Target, the ubiquitin-like modifier ISG15 from ray-finned fish (Actinopterygii): CGTKTLSDDSKPVSWYGLQSGSQVSLLITKPPPFQVSLTNLQGKKSTYDIKPDETVRNFKKRVQSREGVPVSQQRLIYEGTTLAEDEKTFSDYNVEALGTINLTGYLRGG

Starting design, a 92-residue minibinder: SMYSGLSIEERIRVLDEMISELERNPERSAEMLNEISELFESAIEELRRRGDEELAQRVDDLMDIPMPNAMTLISILRRAKSILEEFLRKNQ

Predicted complex (target, then binder):
Amino acid sequence: CGTKTLSDDSKPVSWYGLQSGSQVSLLITKPPPFQVSLTNLQGKKSTYDIKPDETVRNFKKRVQSREGVPVSQQRLIYEGTTLAEDEKTFSDYNVEALGTINLTGYLRGG
Amino acid sequence: SMYSGLSIEERIRVLDEMISELERNPERSAEMLNEISELFESAIEELRRRGDEELAQRVDDLMDIPMPNAMTLISILRRAKSILEEFLRKNQ
Repeated sequence: CGTKTLSDDSKPVSWYGLQSGSQVSLLITKPPPFQVSLTNLQGKKSTYDIKPDETVRNFKKRVQSREGVPVSQQRLIYEGTTLAEDEKTFSDYNVEALGTINLTGYLRGG
Repeated sequence: SMYSGLSIEERIRVLDEMISELERNPERSAEMLNEISELFESAIEELRRRGDEELAQRVDDLMDIPMPNAMTLISILRRAKSILEEFLRKNQ
């Protein structure tokens, strides 16, 4: 079992931490939830606690609960990139703590 | 659809009511999206039934416009209204 740095996030955190009975100089753990802001259709911001492995689809369900926009009619934009693949995670899109996600809608989707 | 059977004139009146409501209460944009989508789909079907594929396609294209805010939604509704008014002018 080797020592890994925190910058290596290609593998599950538990893989690095559970394979040795000895102390390592840097223990990599699963990243904690982080906060992002959502800007709604009225320009109002709200905060969401996001797990790095949360899918875009699951996040859209949370947005529907708070904002009322049906999942099928949501488009979420982060730094100019549309989070278009519902099965991808926020980690897959490199969404960072304190980032802002912009909610847009469209009529096609029902 | 709840909008099946409306005349083109009646659809314009519904669009006006939706525009007025969103102008008064823009926060209702989210809850109105599905109803607006149904009106647009129904209008597209009616225009096609009346043989005007060009205007039907123009309404259909509006459904893919990204809407970052309620003002964009209002603009889309006004554009749909204008298309239906064009249909009425062509068919007088």

The site combines the target's C-terminal stretch, T104 to R108, with a patch around L41, Q42, G68, V69 and Q73. Binder helix 2 initially runs from this patch to target L107, helix 3 meets L107 and R108, and the following loop lies along G105 to L107. All structures and effects on binding here are computed predictions, not measurements. Substitutions always refer to the binder.

Trial 1 is M67I+P68I, in the loop after helix 3. M67 makes a backbone hydrogen bond with target G105 and rests on G105, Y106 and L107, while P68 only grazes the target around T104. Predicted engagement of the target intensifies, and the variant becomes the best design so far. Binder I67 keeps methionine's contacts, and I68 remains peripheral. Isoleucine favors an extended backbone, so the pair may steady the loop against the target's strand, though neither substitution can be credited alone.

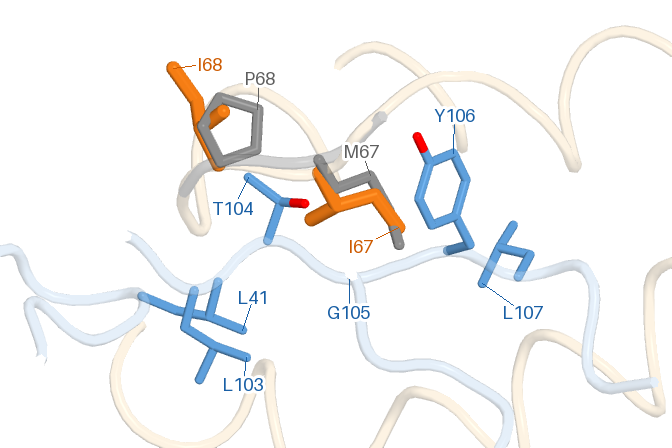
M67I+P68I near target L41 and L103 to L107, with old side chains in gray, new ones in orange and target residues in blue. Dashes in these pictures mark polar contacts in a single prediction; a bond that most other predictions lack is treated as absent in the text.

Trial 2 is E27K+L33M, in helix 2, where E27 leans on target Q42 and L33 on target V69. Relative to the best design so far, the pair is likely detrimental to binding, and it is dropped. K27 still meets Q42, and binder I68 settles against target T104, but M33 leaves V69 for target Q73, G105 and Y106. Losing the hydrophobic contact with V69 may be the cost, or the charge reversal at 27.

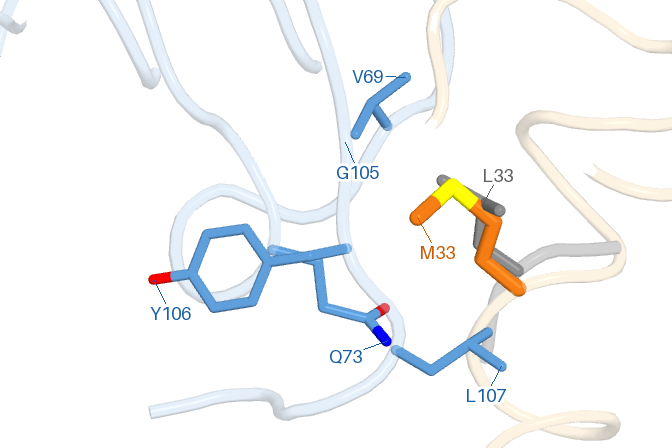
L33M with target V69, Q73 and G105 to L107.

Trial 3 is P26E+I67R. P26 in helix 2 brushes target Q42, and I67 holds the loop against target G105 to L107. With both applied, binding is presumably much reduced. The variant has no reliable bound arrangement from which to read contacts. Arginine plausibly suits the largely nonpolar surface under binder position 67 poorly, although removing the proline could also disturb helix 2.

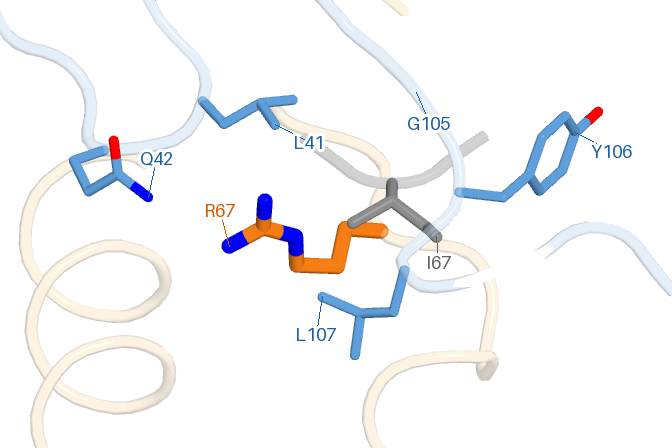
I67R with target L41, Q42 and G105 to L107.

Trial 4 is L33I+I68R. Binder L33 sits on target V69, and binder I68 skims target N40, L41 and T104. Once the pair is introduced, the modelled interaction weakens sharply. I33 keeps V69 and adds target Q73, while R68 lies against T104, so lost contacts do not explain the result. Isoleucine's branching near the backbone may fit the helix less well, or arginine may bring a charge that finds no partner.

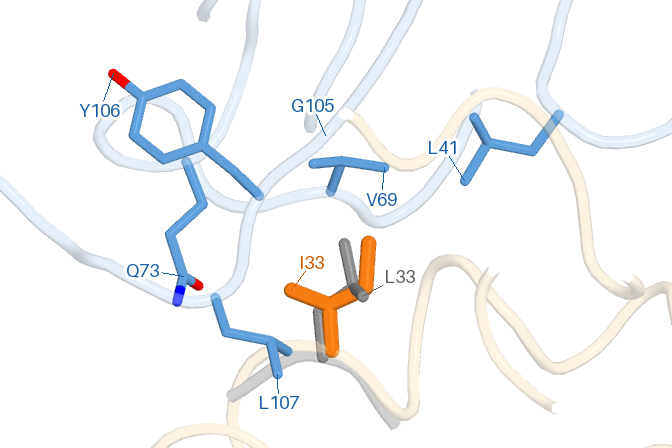
L33I with target L41, V69, Q73 and G105 to L107.

Trial 5 is D60N+D64N, in helix 3. Both aspartates form salt bridges with target R108, and D60 also makes a hydrogen bond to it involving the backbone. Of the best design so far and this variant, the better predicted binder is the former. N60 still hydrogen-bonds to R108, but N64 hardly reaches it. Asparagine keeps the shape and removes the charge, so the lost salt bridges are the likely cause. A new one from binder E41 to R108 apparently does not compensate.

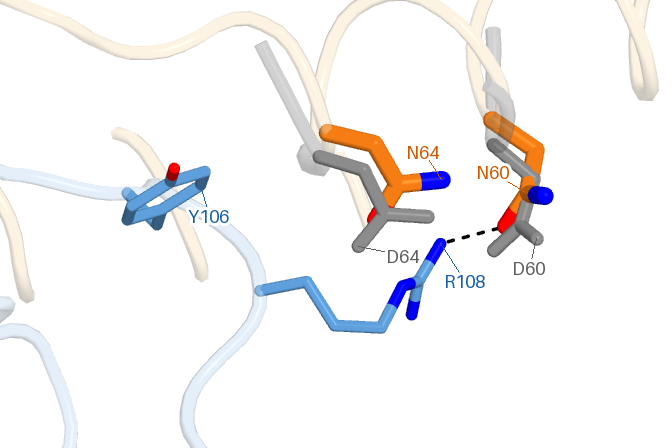
D60N+D64N with target Y106 and R108.

Trial 6 is N34D+F40Y, in helix 2. N34 is at the fringe of target Q73, and F40 presses on target L107. Computed engagement of the target wanes considerably. Both new residues keep these contacts, and binder D64 and I68 even gain packing on the target, leaving the drop unexplained. A hydroxyl beside the nonpolar L107 or a new charge near Q73 could be costly to shield from water.

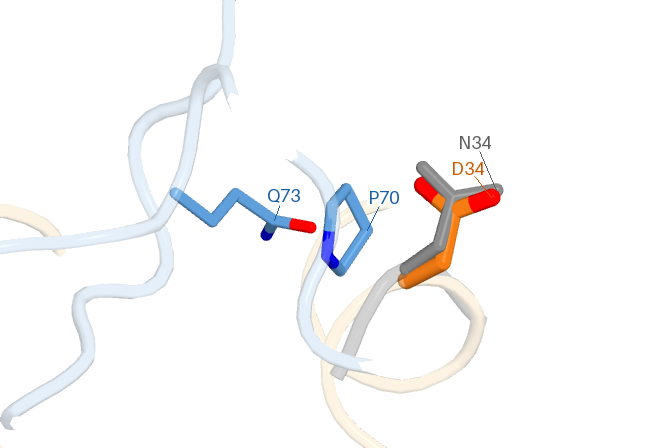
N34D with target P70 and Q73.

Trial 7 is N34A+S37G+I65V. In helix 2, N34 lightly touches target Q73 and S37 hydrogen-bonds to the backbone of target L107; in the loop, I65 grazes target G105 and Y106. The combination is likely beneficial for binding and is carried forward. G37 gives up serine's hydrogen bond, but binder A34 and L33 gain backbone hydrogen bonds to Q73, and binder D64 now packs against target R108. V65 stays marginal. Smaller side chains may let helix 2 sit closer to the target, though the three substitutions are not separated.

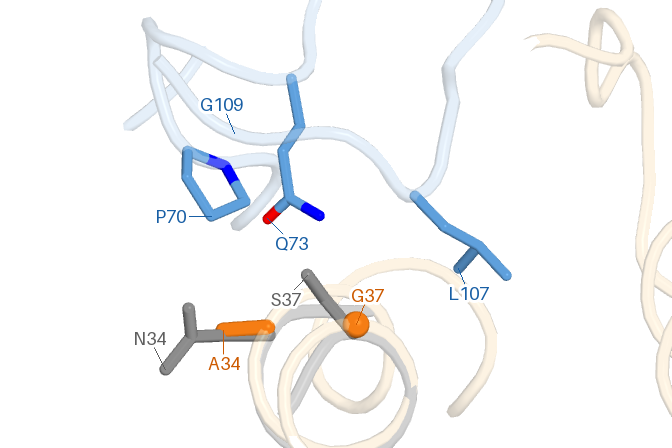
S37G and N34A with target P70, Q73, L107 and G109.

Trial 8 is A30Q+I67M. A30 in helix 2 lies in light contact with target L41 and E67 to P70, while binder I67 covers target G105 to L107. With these applied, binding is presumably greatly diminished. The prediction settles on no dependable complex. Methionine at 67 is compatible with the starting interface, so suspicion falls more on glutamine, which may be too large for the space at 30.

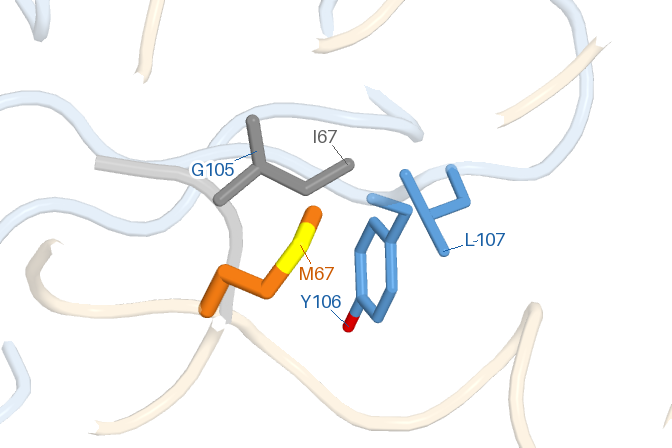
I67M with target G105, Y106 and L107.

Trial 9 is M63I+I68Y+I76M. M63 in helix 3 packs against target L107 and R108 and hydrogen-bonds with both, backbone to backbone. Binder I68 is loosely near target T104, and I76 in helix 4 just reaches L107. Once all three are introduced, the predicted interaction weakens markedly. I63 keeps the packing but loses the hydrogen bonds, and binder D60 and D64 each lose part of their hold on R108. Y68 gains contact with T104, M76 with L107, and binder E41 forms a salt bridge with R108. The disrupted backbone pairing probably outweighs these additions.

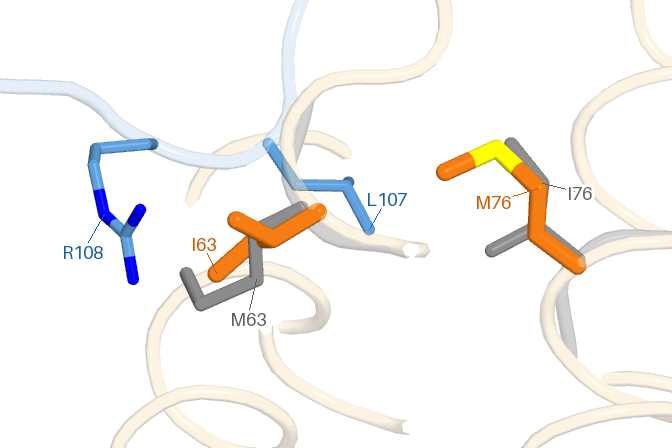
M63I and I76M with target L107 and R108.

Trial 10 is S29T+E35S, in helix 2. S29 brushes target L41 and Q42, and E35 has no lasting contact with the target. Between the variant and the best design so far, the prediction favors the variant, which takes its place. The contacts offer no explanation: T29 touches the same residues just as lightly, and S35 stays clear of the interface. The effect may be indirect, through the binder's shape or charge.

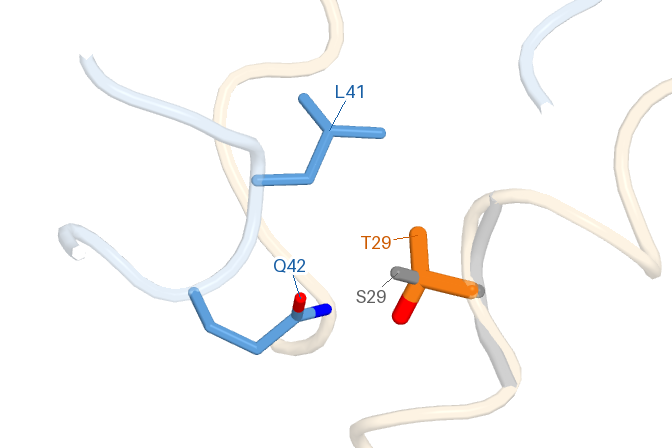
S29T with target L41 and Q42.

Trial 11 is T29G+D60E. T29 skims target L41 and Q42, while D60 holds target R108 by a salt bridge and a backbone hydrogen bond. Modelled engagement of the target falls steeply. E60 keeps only the salt bridge. G29 drifts out of contact and binder A30 loses target G68 and V69, although binder E27 gains a backbone hydrogen bond to Q42. Glycine may loosen the start of helix 2, and glutamate may be too long to preserve the geometry around R108.

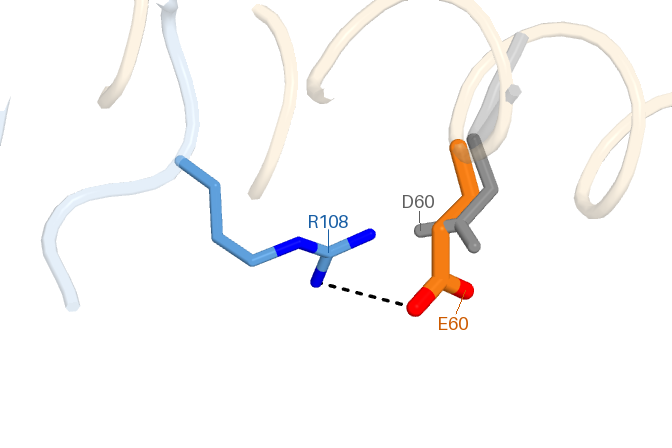
D60E with target R108.

Trial 12 is G37V+M63E. G37 only just touches target L107, and M63 both packs and pairs its backbone with target L107 and R108. The pair is likely very detrimental to binding compared with the best design so far. Yet V37 now packs on L107, and E63 keeps methionine's contacts while adding a salt bridge to R108. More contacts need not mean a better fit: valine may crowd the helix, and glutamate puts a charge beside a hydrophobic leucine.

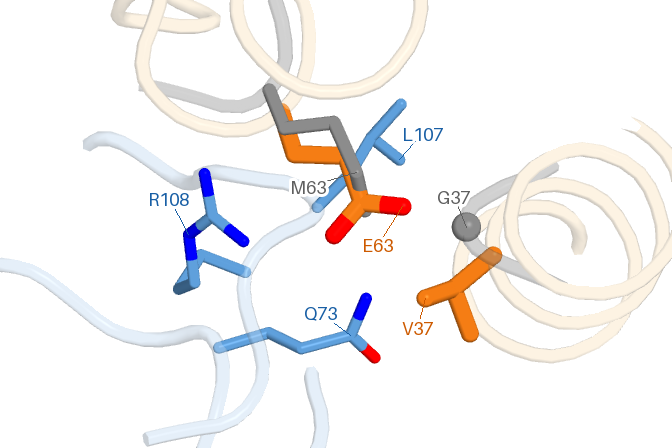
M63E and G37V with target Q73, L107 and R108.

Trial 13 is L33F+L47A+I67F. L33 rests on target V69 and makes a backbone hydrogen bond to target Q73, L47 in helix 2 is away from the interface, and binder I67 lies along target G105 to L107. With these applied, binding is presumably far weaker. No trustworthy placement of the binder emerges. The aromatic rings may overfill the interface, or alanine at 47 may destabilize the fold.

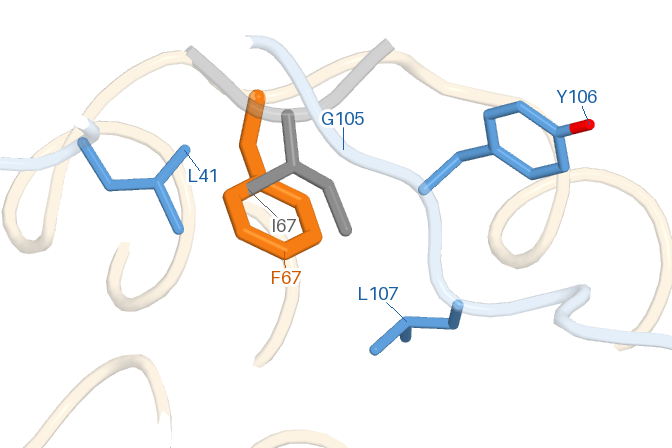
I67F with target L41 and G105 to L107.

Trial 14 is L33F+I67F, replacing the same residues over target V69 and G105 to L107 while retaining binder L47. Once the pair is introduced, the computed interaction weakens drastically. The bound arrangement is again uncertain, so the loss does not require L47A. At least one phenylalanine is probably too bulky, but which one is unresolved.

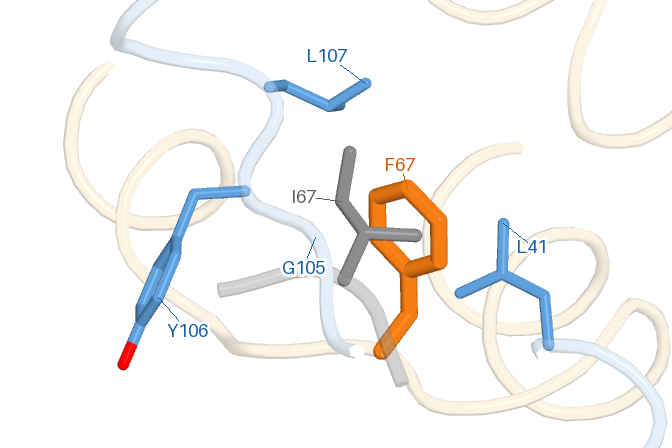
I67F beside target L41, G105, Y106 and L107.

Trial 15 is A30I+I67L+I76S. A30 nestles against target G68 and V69, binder I67 lines target G105 to L107, and I76 grazes L107. Of the variant and the best design so far, the latter is by far the better predicted binder. The variant cannot be placed with confidence. As with A30Q, a larger residue at 30 may prevent close approach, though leucine's different branching at 67 or a polar serine in helix 4 could contribute.

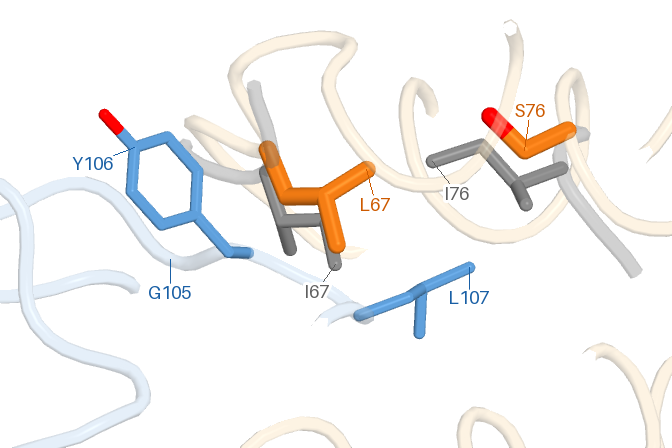
I67L and I76S with target G105, Y106 and L107.

Trial 16 is E27K+V65P. E27 lightly touches target Q42, and V65 in the loop brushes target G105 and Y106. Predicted engagement of the target declines strongly. K27 stays near Q42 and P65 grazes only G105, but binder M63 loses its backbone hydrogen bonds to target L107 and R108, and binder I67 slips off Y106. Proline restricts the backbone and probably bends the loop out of register. E27K, also present in trial 2, may share the cost.

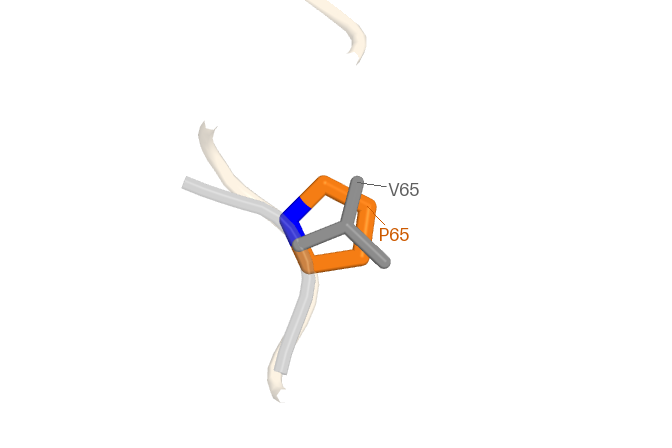
V65P, with no target residue near enough to be drawn.

The best design overall comes from trial 10 and carries S29T+N34A+E35S+S37G+I65V+M67I+P68I. It is predicted to bind far better than the starting design, with a confidently modelled interface.

Final sequence: SMYSGLSIEERIRVLDEMISELERNPERTAEMLASIGELFESAIEELRRRGDEELAQRVDDLMDVPIINAMTLISILRRAKSILEEFLRKNQ

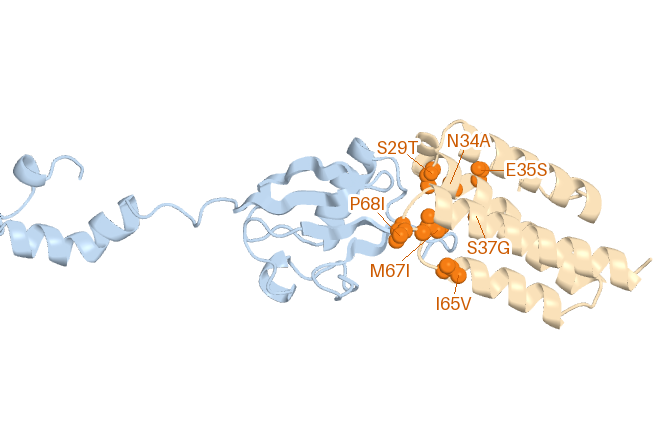
The whole final complex, with the target in pale blue, the binder in pale orange and side chains that differ from the start as orange spheres.

The predictions favor a binder that follows the backbone of the target's C-terminal stretch. Binder M63 and I67 carry this pairing, with hydrogen bonds to target G105, L107 and R108 and nonpolar side chains that pack alongside. Binder P66 covers target Y106, and I36 and F40 add hydrophobic cover for L107. Target R108 is best served by acidic partners, here binder D60 and D64. On helix 2, the favored arrangement has alanine at 30 against target G68 and V69, leucine at 33 against V69, and small residues at 34 and 37.

Because every trial combines substitutions, the cautions for individual positions are inferences. The predictions disfavor enlarging binder positions 30 and 37, aromatic rings at 33 and 67 together, charge at 63 or 67, neutralizing both aspartates, and proline at 65. Extra packing or an extra salt bridge does not by itself improve predicted binding.